The target is a bacterial TIGR04076 family protein: MMAKVRITVVKRPVHEDLIDAYINKERYPDGFGRCPLWDEKKEFIVENWPDEPADFPCDWAWTDIQRDVAMLLFGANPPWMARPGTAISCCSDGFRPVSFLLERIEE

The starting nanobody (VHH), numbered sequentially along its chain: EVQLVESGGGQVETGGSLRLSCQASGSTFSSLSLAWFRQRPGKEREFVATISPGGSRETYGSSVKGRFTISRDNAKSTVYLQMNSLKPEDTAVYYCYAFPGTPGSWGQGTQVTVSS

Computed backbone of the complex, before any changes:
Amino acid sequence: MMAKVRITVVKRPVHEDLIDAYINKERYPDGFGRCPLWDEKKEFIVENWPDEPADFPCDWAWTDIQRDVAMLLFGANPPWMARPGTAISCCSDGFRPVSFLLERIEE
Amino acid sequence: EVQLVESGGGQVETGGSLRLSCQASGSTFSSLSLAWFRQRPGKEREFVATISPGGSRETYGSSVKGRFTISRDNAKSTVYLQMNSLKPEDTAVYYCYAFPGTPGSWGQGTQVTVSS
Repeated sequence: MMAKVRITVVKRPVHEDLIDAYINKERYPDGFGRCPLWDEKKEFIVENWPDEPADFPCDWAWTDIQRDVAMLLFGANPPWMARPGTAISCCSDGFRPVSFLLERIEE
Repeated sequence: EVQLVESGGGQVETGGSLRLSCQASGSTFSSLSLAWFRQRPGKEREFVATISPGGSRETYGSSVKGRFTISRDNAKSTVYLQMNSLKPEDTAVYYCYAFPGTPGSWGQGTQVTVSS
């Protein structure tokens, strides 16, 4: 394959209503903030799917998004996206899911 | 529930080396990724390094890449940070962080002081 995928962290939501309703307040009396793993680096390149980028800090997020990476590499253009070769994906942290923009790029 | 205890901090001269340990107790250590963060005086916590559950993947912050090495020993439920070529800018409290797990677990930290 000649194409690659760029992964960009575009949003780090915190679902405060879900935290307020369901967190173990004895352990987390003050709640918590957004995922700290993405503070320094927000952009990654998938060189050779299915290989996780070497500097990607979270294997769980990779597991959650890698099928969307593959979909783009195999030529899909999801019709709900404004630009061809893009997708929005996220990790499965139910309280603070990280949102990723995936972009197929030409080499 | 995983609990994390950092150790190995101390005072060291510029150019020196130090090895931090993070001992985990409680739940399934081998299924967790672990990270080191640090908080320099007057600054927010910043990312240092991560290691995958199997130990096969390591990620480093740009300021420490090439000087620090993260590793883990799943049999001992321990993660390590080998710090070489230390600089005064590396002076900080170093924290161990386990994930995934909402919102993840933090240790209490260990102080590293690098003198000129």

All structures and outcomes here are computed, so every statement about binding is a prediction rather than a measurement.

## Mutant 1: Ser52His, Phe99Tyr

In the starting nanobody, our first parent, Ser52 of CDR2 grazes target Asp59, while Phe99 of CDR3 packs against target Leu37 and Cys58.

Predicted affinity stays about level, so the parent is kept. Both new residues lean on target Pro57. Tyr99 also hydrogen-bonds to that proline's backbone and keeps Leu37, but gives up Cys58. This looks like an even exchange of contacts.

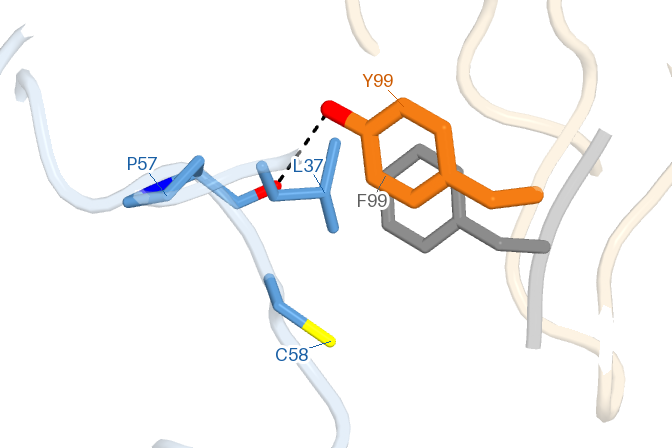
Phe99Tyr beside target Leu37, Pro57 and Cys58, with the old side chain in gray, the new one in orange and the target's residues in blue. Only one of the repeated predictions is pictured each time, with dashes for its possible hydrogen bonds; the description keeps to bonds found in a majority of the models.

## Mutant 2: Tyr97Phe, Pro103Ser

Both changes are in CDR3. Tyr97 rests on target Pro36 and hydrogen-bonds to Arg96. Pro103 lies against target Tyr28 and Phe32, with a backbone hydrogen bond to Arg96.

Predicted affinity falls, and the parent stays. The modelled complex is too uncertain to read contacts from. Phenylalanine lacks tyrosine's hydroxyl and serine loosens a loop that proline restrains, so either could contribute.

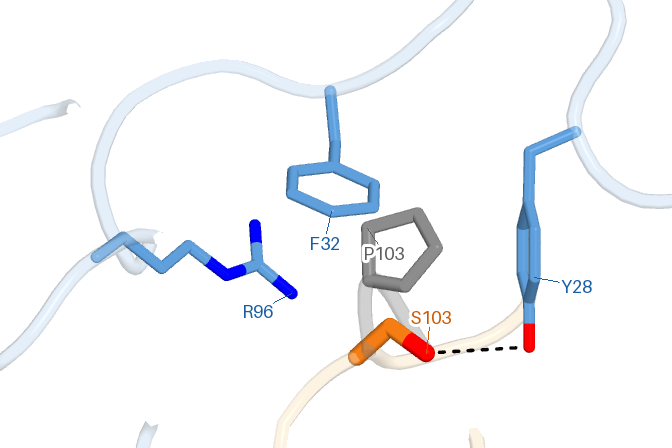
Pro103Ser with target Tyr28, Phe32 and Arg96.

## Mutant 3: Thr59Asn, Tyr97Lys

Thr59 in CDR2 packs on target Asp55 and hydrogen-bonds to the backbone of Phe56. Tyr97 is the ring against target Pro36 and Arg96.

The pair is dropped after predicted affinity falls sharply. No reliable pose emerges, but lysine would put a positive charge near the target's arginine, and asparagine lacks threonine's compact, branched shape. Both are plausible costs.

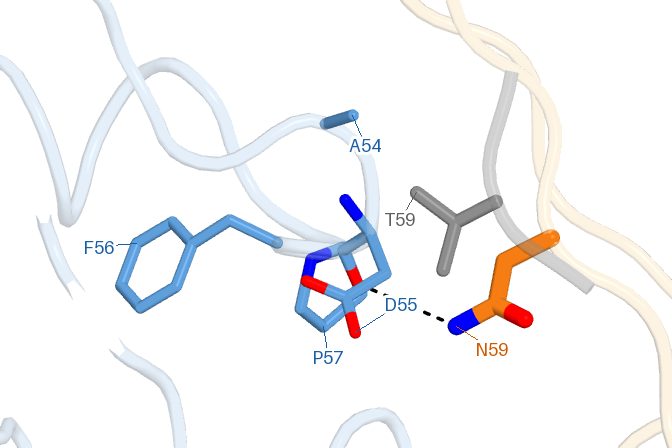
Thr59Asn next to target Ala54, Asp55, Phe56 and Pro57.

## Mutant 4: Thr50Lys, Tyr97Trp

Thr50 in CDR2 only brushes target Leu37 and Pro57. Tyr97, the partner of target Pro36 and Arg96, becomes a larger aromatic.

Here predicted affinity falls, leaving the parent in place and the binding geometry unresolved. Tryptophan may be too bulky, or lysine may sit poorly by two nonpolar residues.

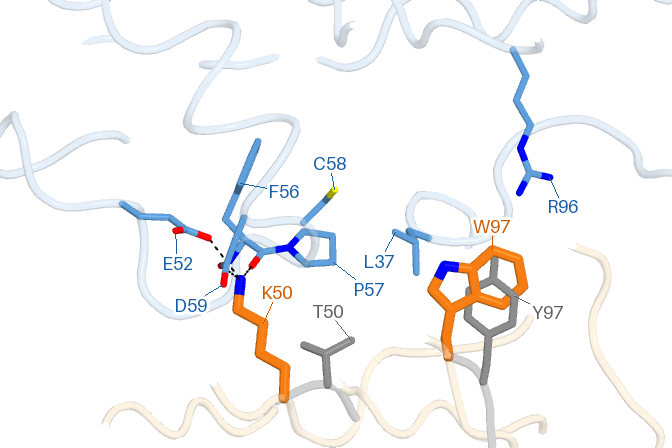
Thr50Lys and Tyr97Trp among target residues including Leu37, Pro57 and Arg96.

## Mutant 5: Tyr97Met, Thr102Ile, Ser105Asp

Besides Tyr97 at target Pro36 and Arg96, two more CDR3 residues change. Thr102 packs against target Phe32, Asp93 and Phe95 and hydrogen-bonds to Asp93. Ser105 hydrogen-bonds to target Arg27.

Predicted affinity falls a long way, and none of the three is kept. There is no trustworthy pose to inspect. Methionine and isoleucine each remove a hydroxyl from a hydrogen-bonding position, which may matter, and the aspartate cannot be judged separately.

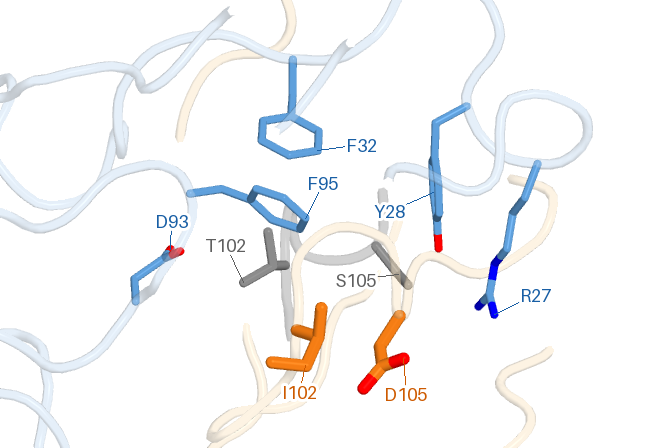
Thr102Ile and Ser105Asp with target Arg27, Tyr28, Phe32, Asp93 and Phe95.

## Mutant 6: Tyr97Leu, Ser105Gly

In the parent, these two side chains hydrogen-bond to target arginines, Tyr97 to Arg96 and Ser105 to Arg27.

With both replaced, predicted affinity falls, so the parent continues. The model cannot place this mutant with confidence. Five different substitutes for Tyr97 have now accompanied a decline, which suggests that tyrosine suits the site, although none was tested alone.

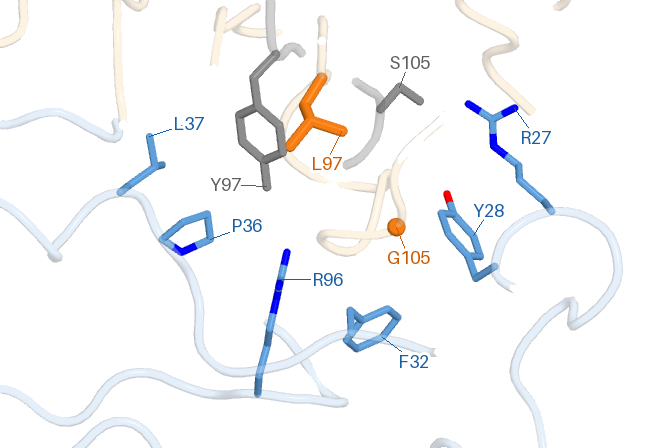
Tyr97Leu and Ser105Gly near target residues including Arg27, Pro36 and Arg96.

## Mutant 7: Arg57Phe, Thr102Gly

Arg57 in CDR2 forms salt bridges with target Glu52 and Asp59 and hydrogen-bonds to the backbone of Pro53 and Phe56. Thr102 sits against target Phe32, Asp93 and Phe95.

Predicted affinity falls steeply and the mutant is discarded. Its pose is uncertain, but a phenyl ring cannot donate hydrogen bonds and glycine has no side chain to pack, so two separate patches probably suffer.

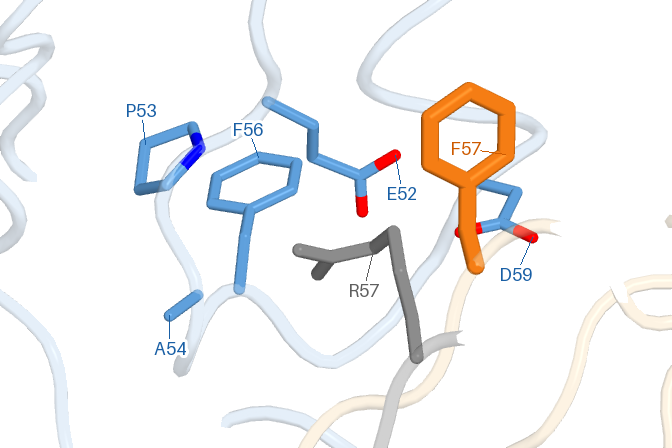
Arg57Phe with target Glu52, Pro53, Ala54, Phe56 and Asp59.

## Mutant 8: Thr50Tyr, Pro53Asn, Thr102Trp

The two CDR2 residues make only glancing contact, Thr50 with target Leu37 and Pro57, and Pro53 with target Asp59. Thr102 is hydrogen-bonded to target Asp93.

The parent survives a large fall in predicted affinity. No dependable structure is available, though two big aromatics replacing threonines could well crowd the interface.

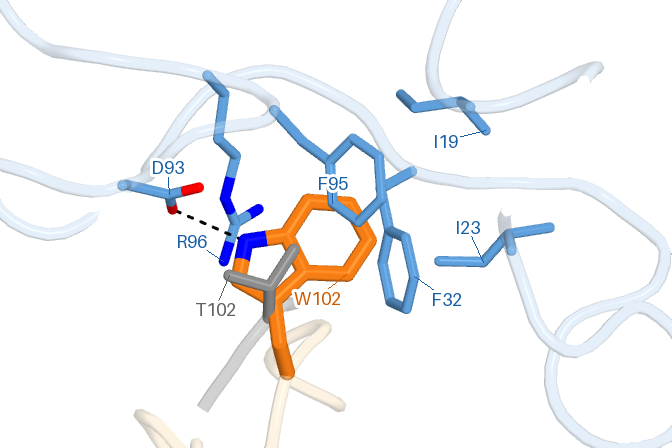
Thr102Trp among target residues including Phe32, Asp93, Phe95 and Arg96.

## Mutant 9: Pro100Met, Pro103Tyr

Two CDR3 prolines change together. Pro100 packs on target Trp60, and Pro103 on target Tyr28 and Phe32.

Predicted affinity is essentially unchanged, and neither change is adopted. Met100 still meets Trp60, while Tyr103 turns to target Arg27, packing and hydrogen-bonding there. The backbone of binder Gly104 gains hydrogen bonds to Arg27 and Tyr28, but binder Phe99 loses target Cys58. Apparently the loop can rearrange and manage without these prolines.

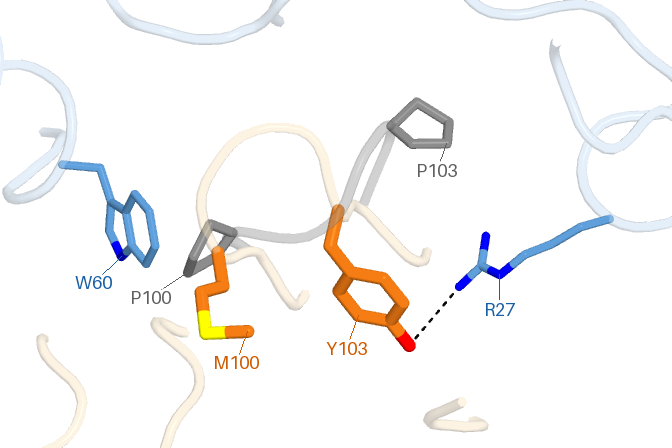
Pro103Tyr and Pro100Met with target Arg27 and Trp60, the old binder overlaid on the new pose.

## Mutant 10: Ser52Asn, Gly101Asn

Ser52 lies just within reach of target Asp59, and Gly101 in CDR3 has no consistent target contact.

Predicted affinity rises, and this mutant becomes the parent. The contacts do not explain why. Asn52 only skims Asp59, Asn101 only skims target Trp60, and binder Thr102 actually loses its packing on target Phe32 and its hydrogen bond to Asp93.

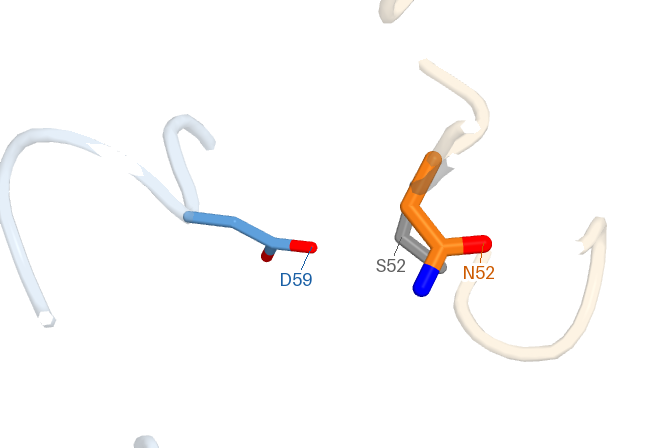
Ser52Asn beside target Asp59.

## Mutant 11: Pro100Ala, Pro103Leu, Gly104Glu

In the new parent's CDR3, Pro100 rests on target Trp60, Pro103 makes a backbone hydrogen bond to target Tyr28, and Gly104 lightly contacts Tyr28 and Arg96.

Predicted affinity rises substantially, and all three changes are carried forward. Glu104 forms a salt bridge with Arg96, packs on target Phe32 and hydrogen-bonds to Tyr28 through its backbone. Ala100 keeps Trp60, while Leu103 hardly engages the target.

Nearby, binder Asn101 gains a hydrogen bond to target Ser92 and Thr102 recovers Phe32 and Asp93, although Tyr97 loses its bond to Arg96. The new charge pair is an attractive explanation, but removing two prolines may also help the loop settle.

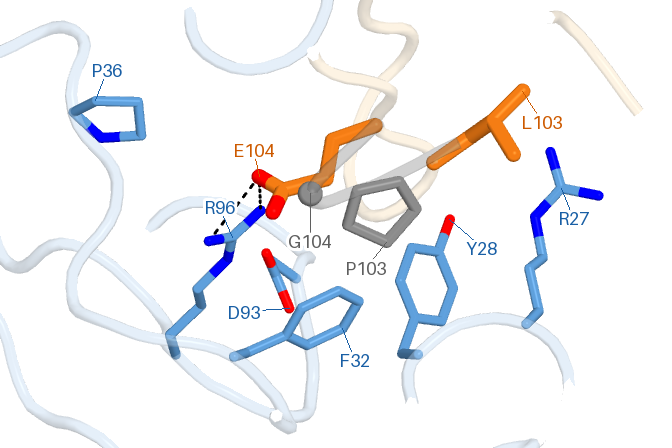
Gly104Glu and Pro103Leu with target residues including Tyr28, Phe32 and Arg96.

## Mutant 12: Thr28Asn, Asn52Ser, Arg57Lys

Thr28 in CDR1 has no steady contact, and Asn52 is at the edge of target Asp59. Arg57 pairs with target Glu52 and Asp59 and bonds to the backbone of Pro53, Ala54 and Phe56.

This time predicted affinity falls, so the parent is retained. Lys57 keeps Glu52 and the backbone bonds but loses Asp59. Ser52 remains marginal and Asn28 stays out of contact. The cost could come from lysine's different shape or from undoing Asn52, part of an earlier gain.

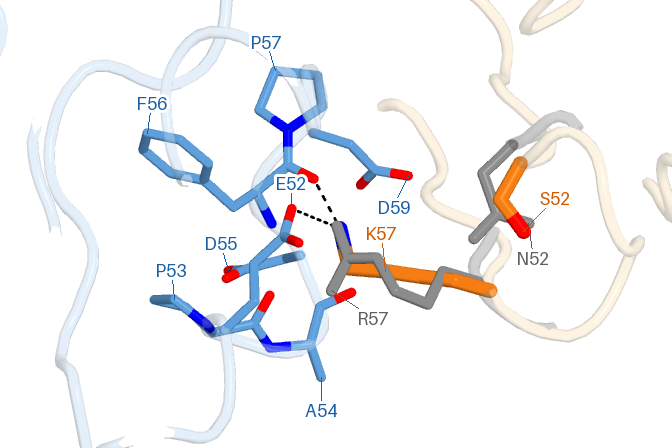
Arg57Lys and Asn52Ser along the target stretch from Glu52 to Asp59.

## Mutant 13: Arg57His, Ser105Asp

Arg57 holds its salt bridges to target Glu52 and Asp59, while Ser105 now only grazes target Arg27.

Predicted affinity rises, giving a new parent with both changes. His57 has neither salt bridge, yet packs on target Glu52 and Ala54 and still hydrogen-bonds to the backbone of Pro53 and Phe56. Asp105 forms a salt bridge with Arg27, and binder Thr102 adds a backbone hydrogen bond to target Arg96.

Position 57 therefore seems not to require arginine's charge. Asp105 also appeared in mutant 5, where its companions may have masked a benefit.

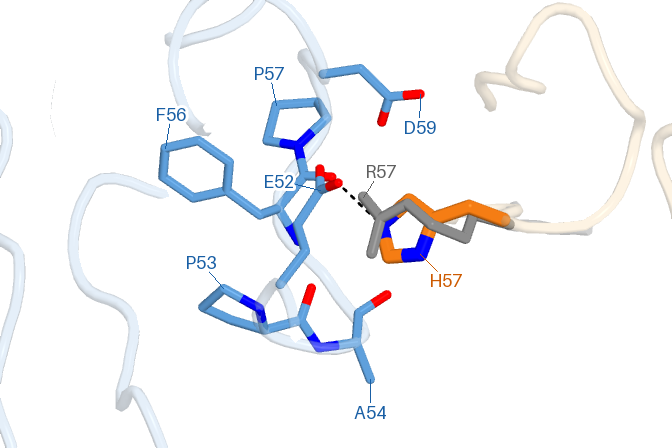
Arg57His with target residues including Glu52, Pro53, Ala54 and Phe56.

## Mutant 14: Asn52Asp, His57Phe, Thr59Ile

In this parent's CDR2, Asn52 hydrogen-bonds to target Asp59, His57 bonds to the backbone of target Pro53 and Phe56, and Thr59 packs on target Asp55.

Predicted affinity falls heavily, and the parent stands. Asp52 puts a negative charge close to Asp59, and Phe57 retains only a faint contact with target Ala54. Ile59 still packs on Asp55, but binder Thr102 loses its bond to target Arg96. Charge repulsion and lost hydrogen bonds are the likely causes.

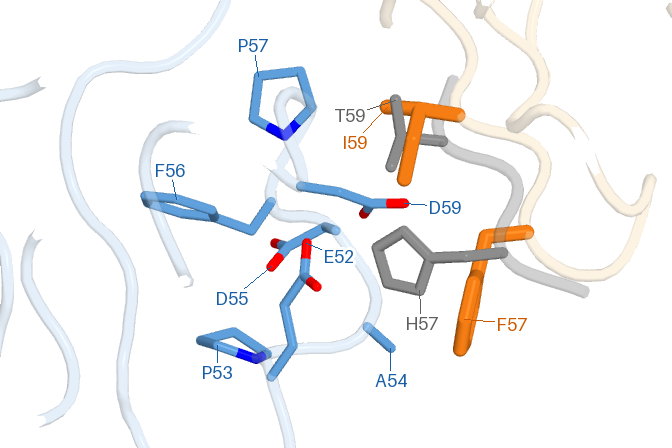
His57Phe and Thr59Ile with target residues including Pro53, Ala54, Asp55 and Phe56.

## Mutant 15: Asn52Ser, Glu104Gly

Both positions revert to their starting residues. Asn52 is bonded to target Asp59, and Glu104 engages target Tyr28, Phe32 and Arg96.

The reversions are rejected because predicted affinity falls. Ser52 loses the hydrogen bond and Gly104 the salt bridge, leaving only light contacts. Binder Ser33, Pro53 and Phe99 gain packing on target Trp60, which apparently does not make up for the missing polar interactions.

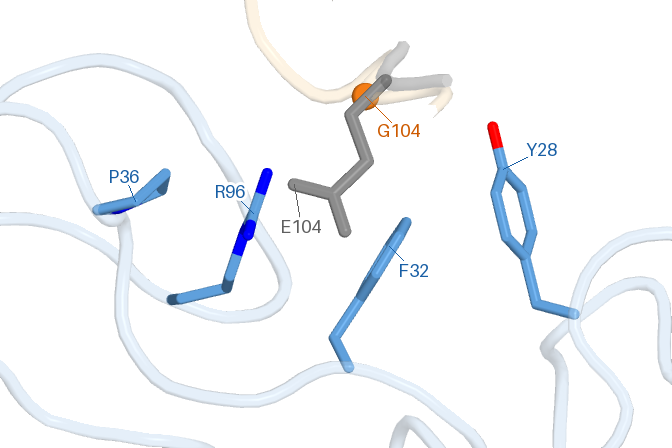
Glu104Gly with target Tyr28, Phe32, Pro36 and Arg96.

## Mutant 16: Thr59Ser, Asn101Gln, Thr102Arg

Thr59 rests on target Asp55. Asn101 packs on target Trp60 and hydrogen-bonds to the backbone of Asp93. Thr102 contacts target Phe32 and bonds to Asp93 and, through its backbone, Arg96.

Predicted affinity falls by a wide margin, and the parent is kept. Ser59 adds a hydrogen bond to the Asp55 backbone, but Gln101 keeps only Trp60. Arg102 packs on Asp93 and reaches the backbone of target Ser92, losing all of threonine's hydrogen bonds. Despite some new packing elsewhere, the longer side chains probably spoil a close fit around Asp93.

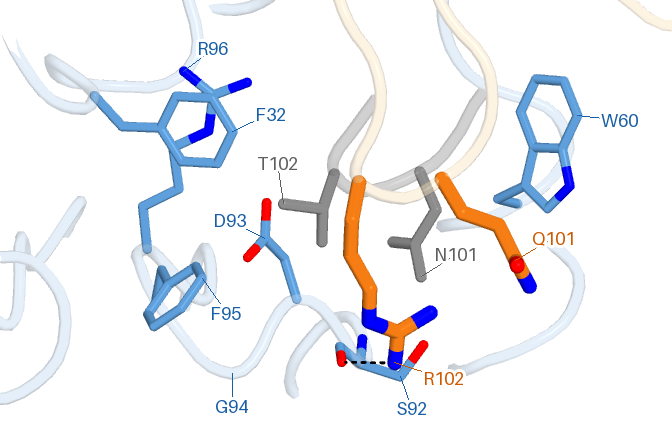
Thr102Arg and Asn101Gln with target residues including Phe32, Trp60, Ser92, Asp93 and Arg96.

## The resulting nanobody

Mutant 13 is the best overall, with a confidently modelled interface and predicted affinity far above the start. It carries Ser52Asn, Arg57His, Pro100Ala, Gly101Asn, Pro103Leu, Gly104Glu and Ser105Asp.

Its sequence is: EVQLVESGGGQVETGGSLRLSCQASGSTFSSLSLAWFRQRPGKEREFVATINPGGSHETYGSSVKGRFTISRDNAKSTVYLQMNSLKPEDTAVYYCYAFANTLEDWGQGTQVTVSS

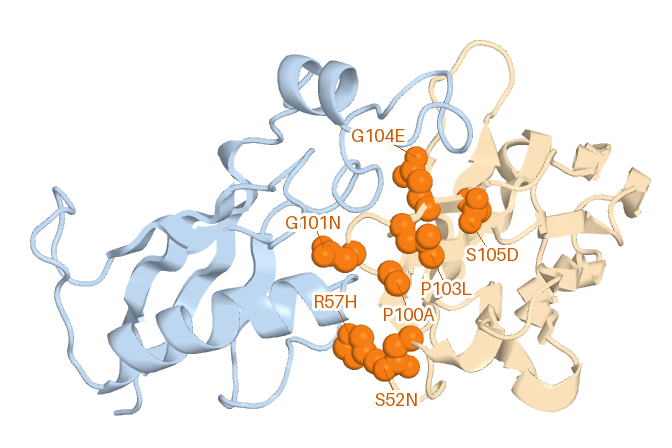
The whole final complex, with the target in pale blue, the binder in pale orange and the side chains that differ from the start as orange spheres.

## What this target wants

Changes were always made in groups, so these preferences are inferences. In CDR3, the predictions favor acidic residues facing the target's arginines: Glu104 for Arg96 and Asp105 for Arg27. They also favor short polar side chains, Asn101 and Thr102, around target Asp93. Every mutant that replaced Thr102 fared much worse. Binder positions 100 and 103 appear more tolerant.

In CDR2, the predictions favor hydrogen-bond donors, with Asn52 facing target Asp59 and His57 facing the backbone of Pro53 and Phe56. Thr59 against target Asp55 also looks worth keeping, as all its replacements accompanied large declines.

Binder aromatics Phe37, Tyr97, Phe99 and Trp106 cover the nonpolar patch formed by target Pro36, Leu37 and Cys58. In the framework, Ser62 hydrogen-bonds to target Glu40 and Glu1 packs on target Arg27.

The predictions argue against an acid at binder position 52, phenylalanine at 57, and replacing Thr59, Tyr97 or Thr102.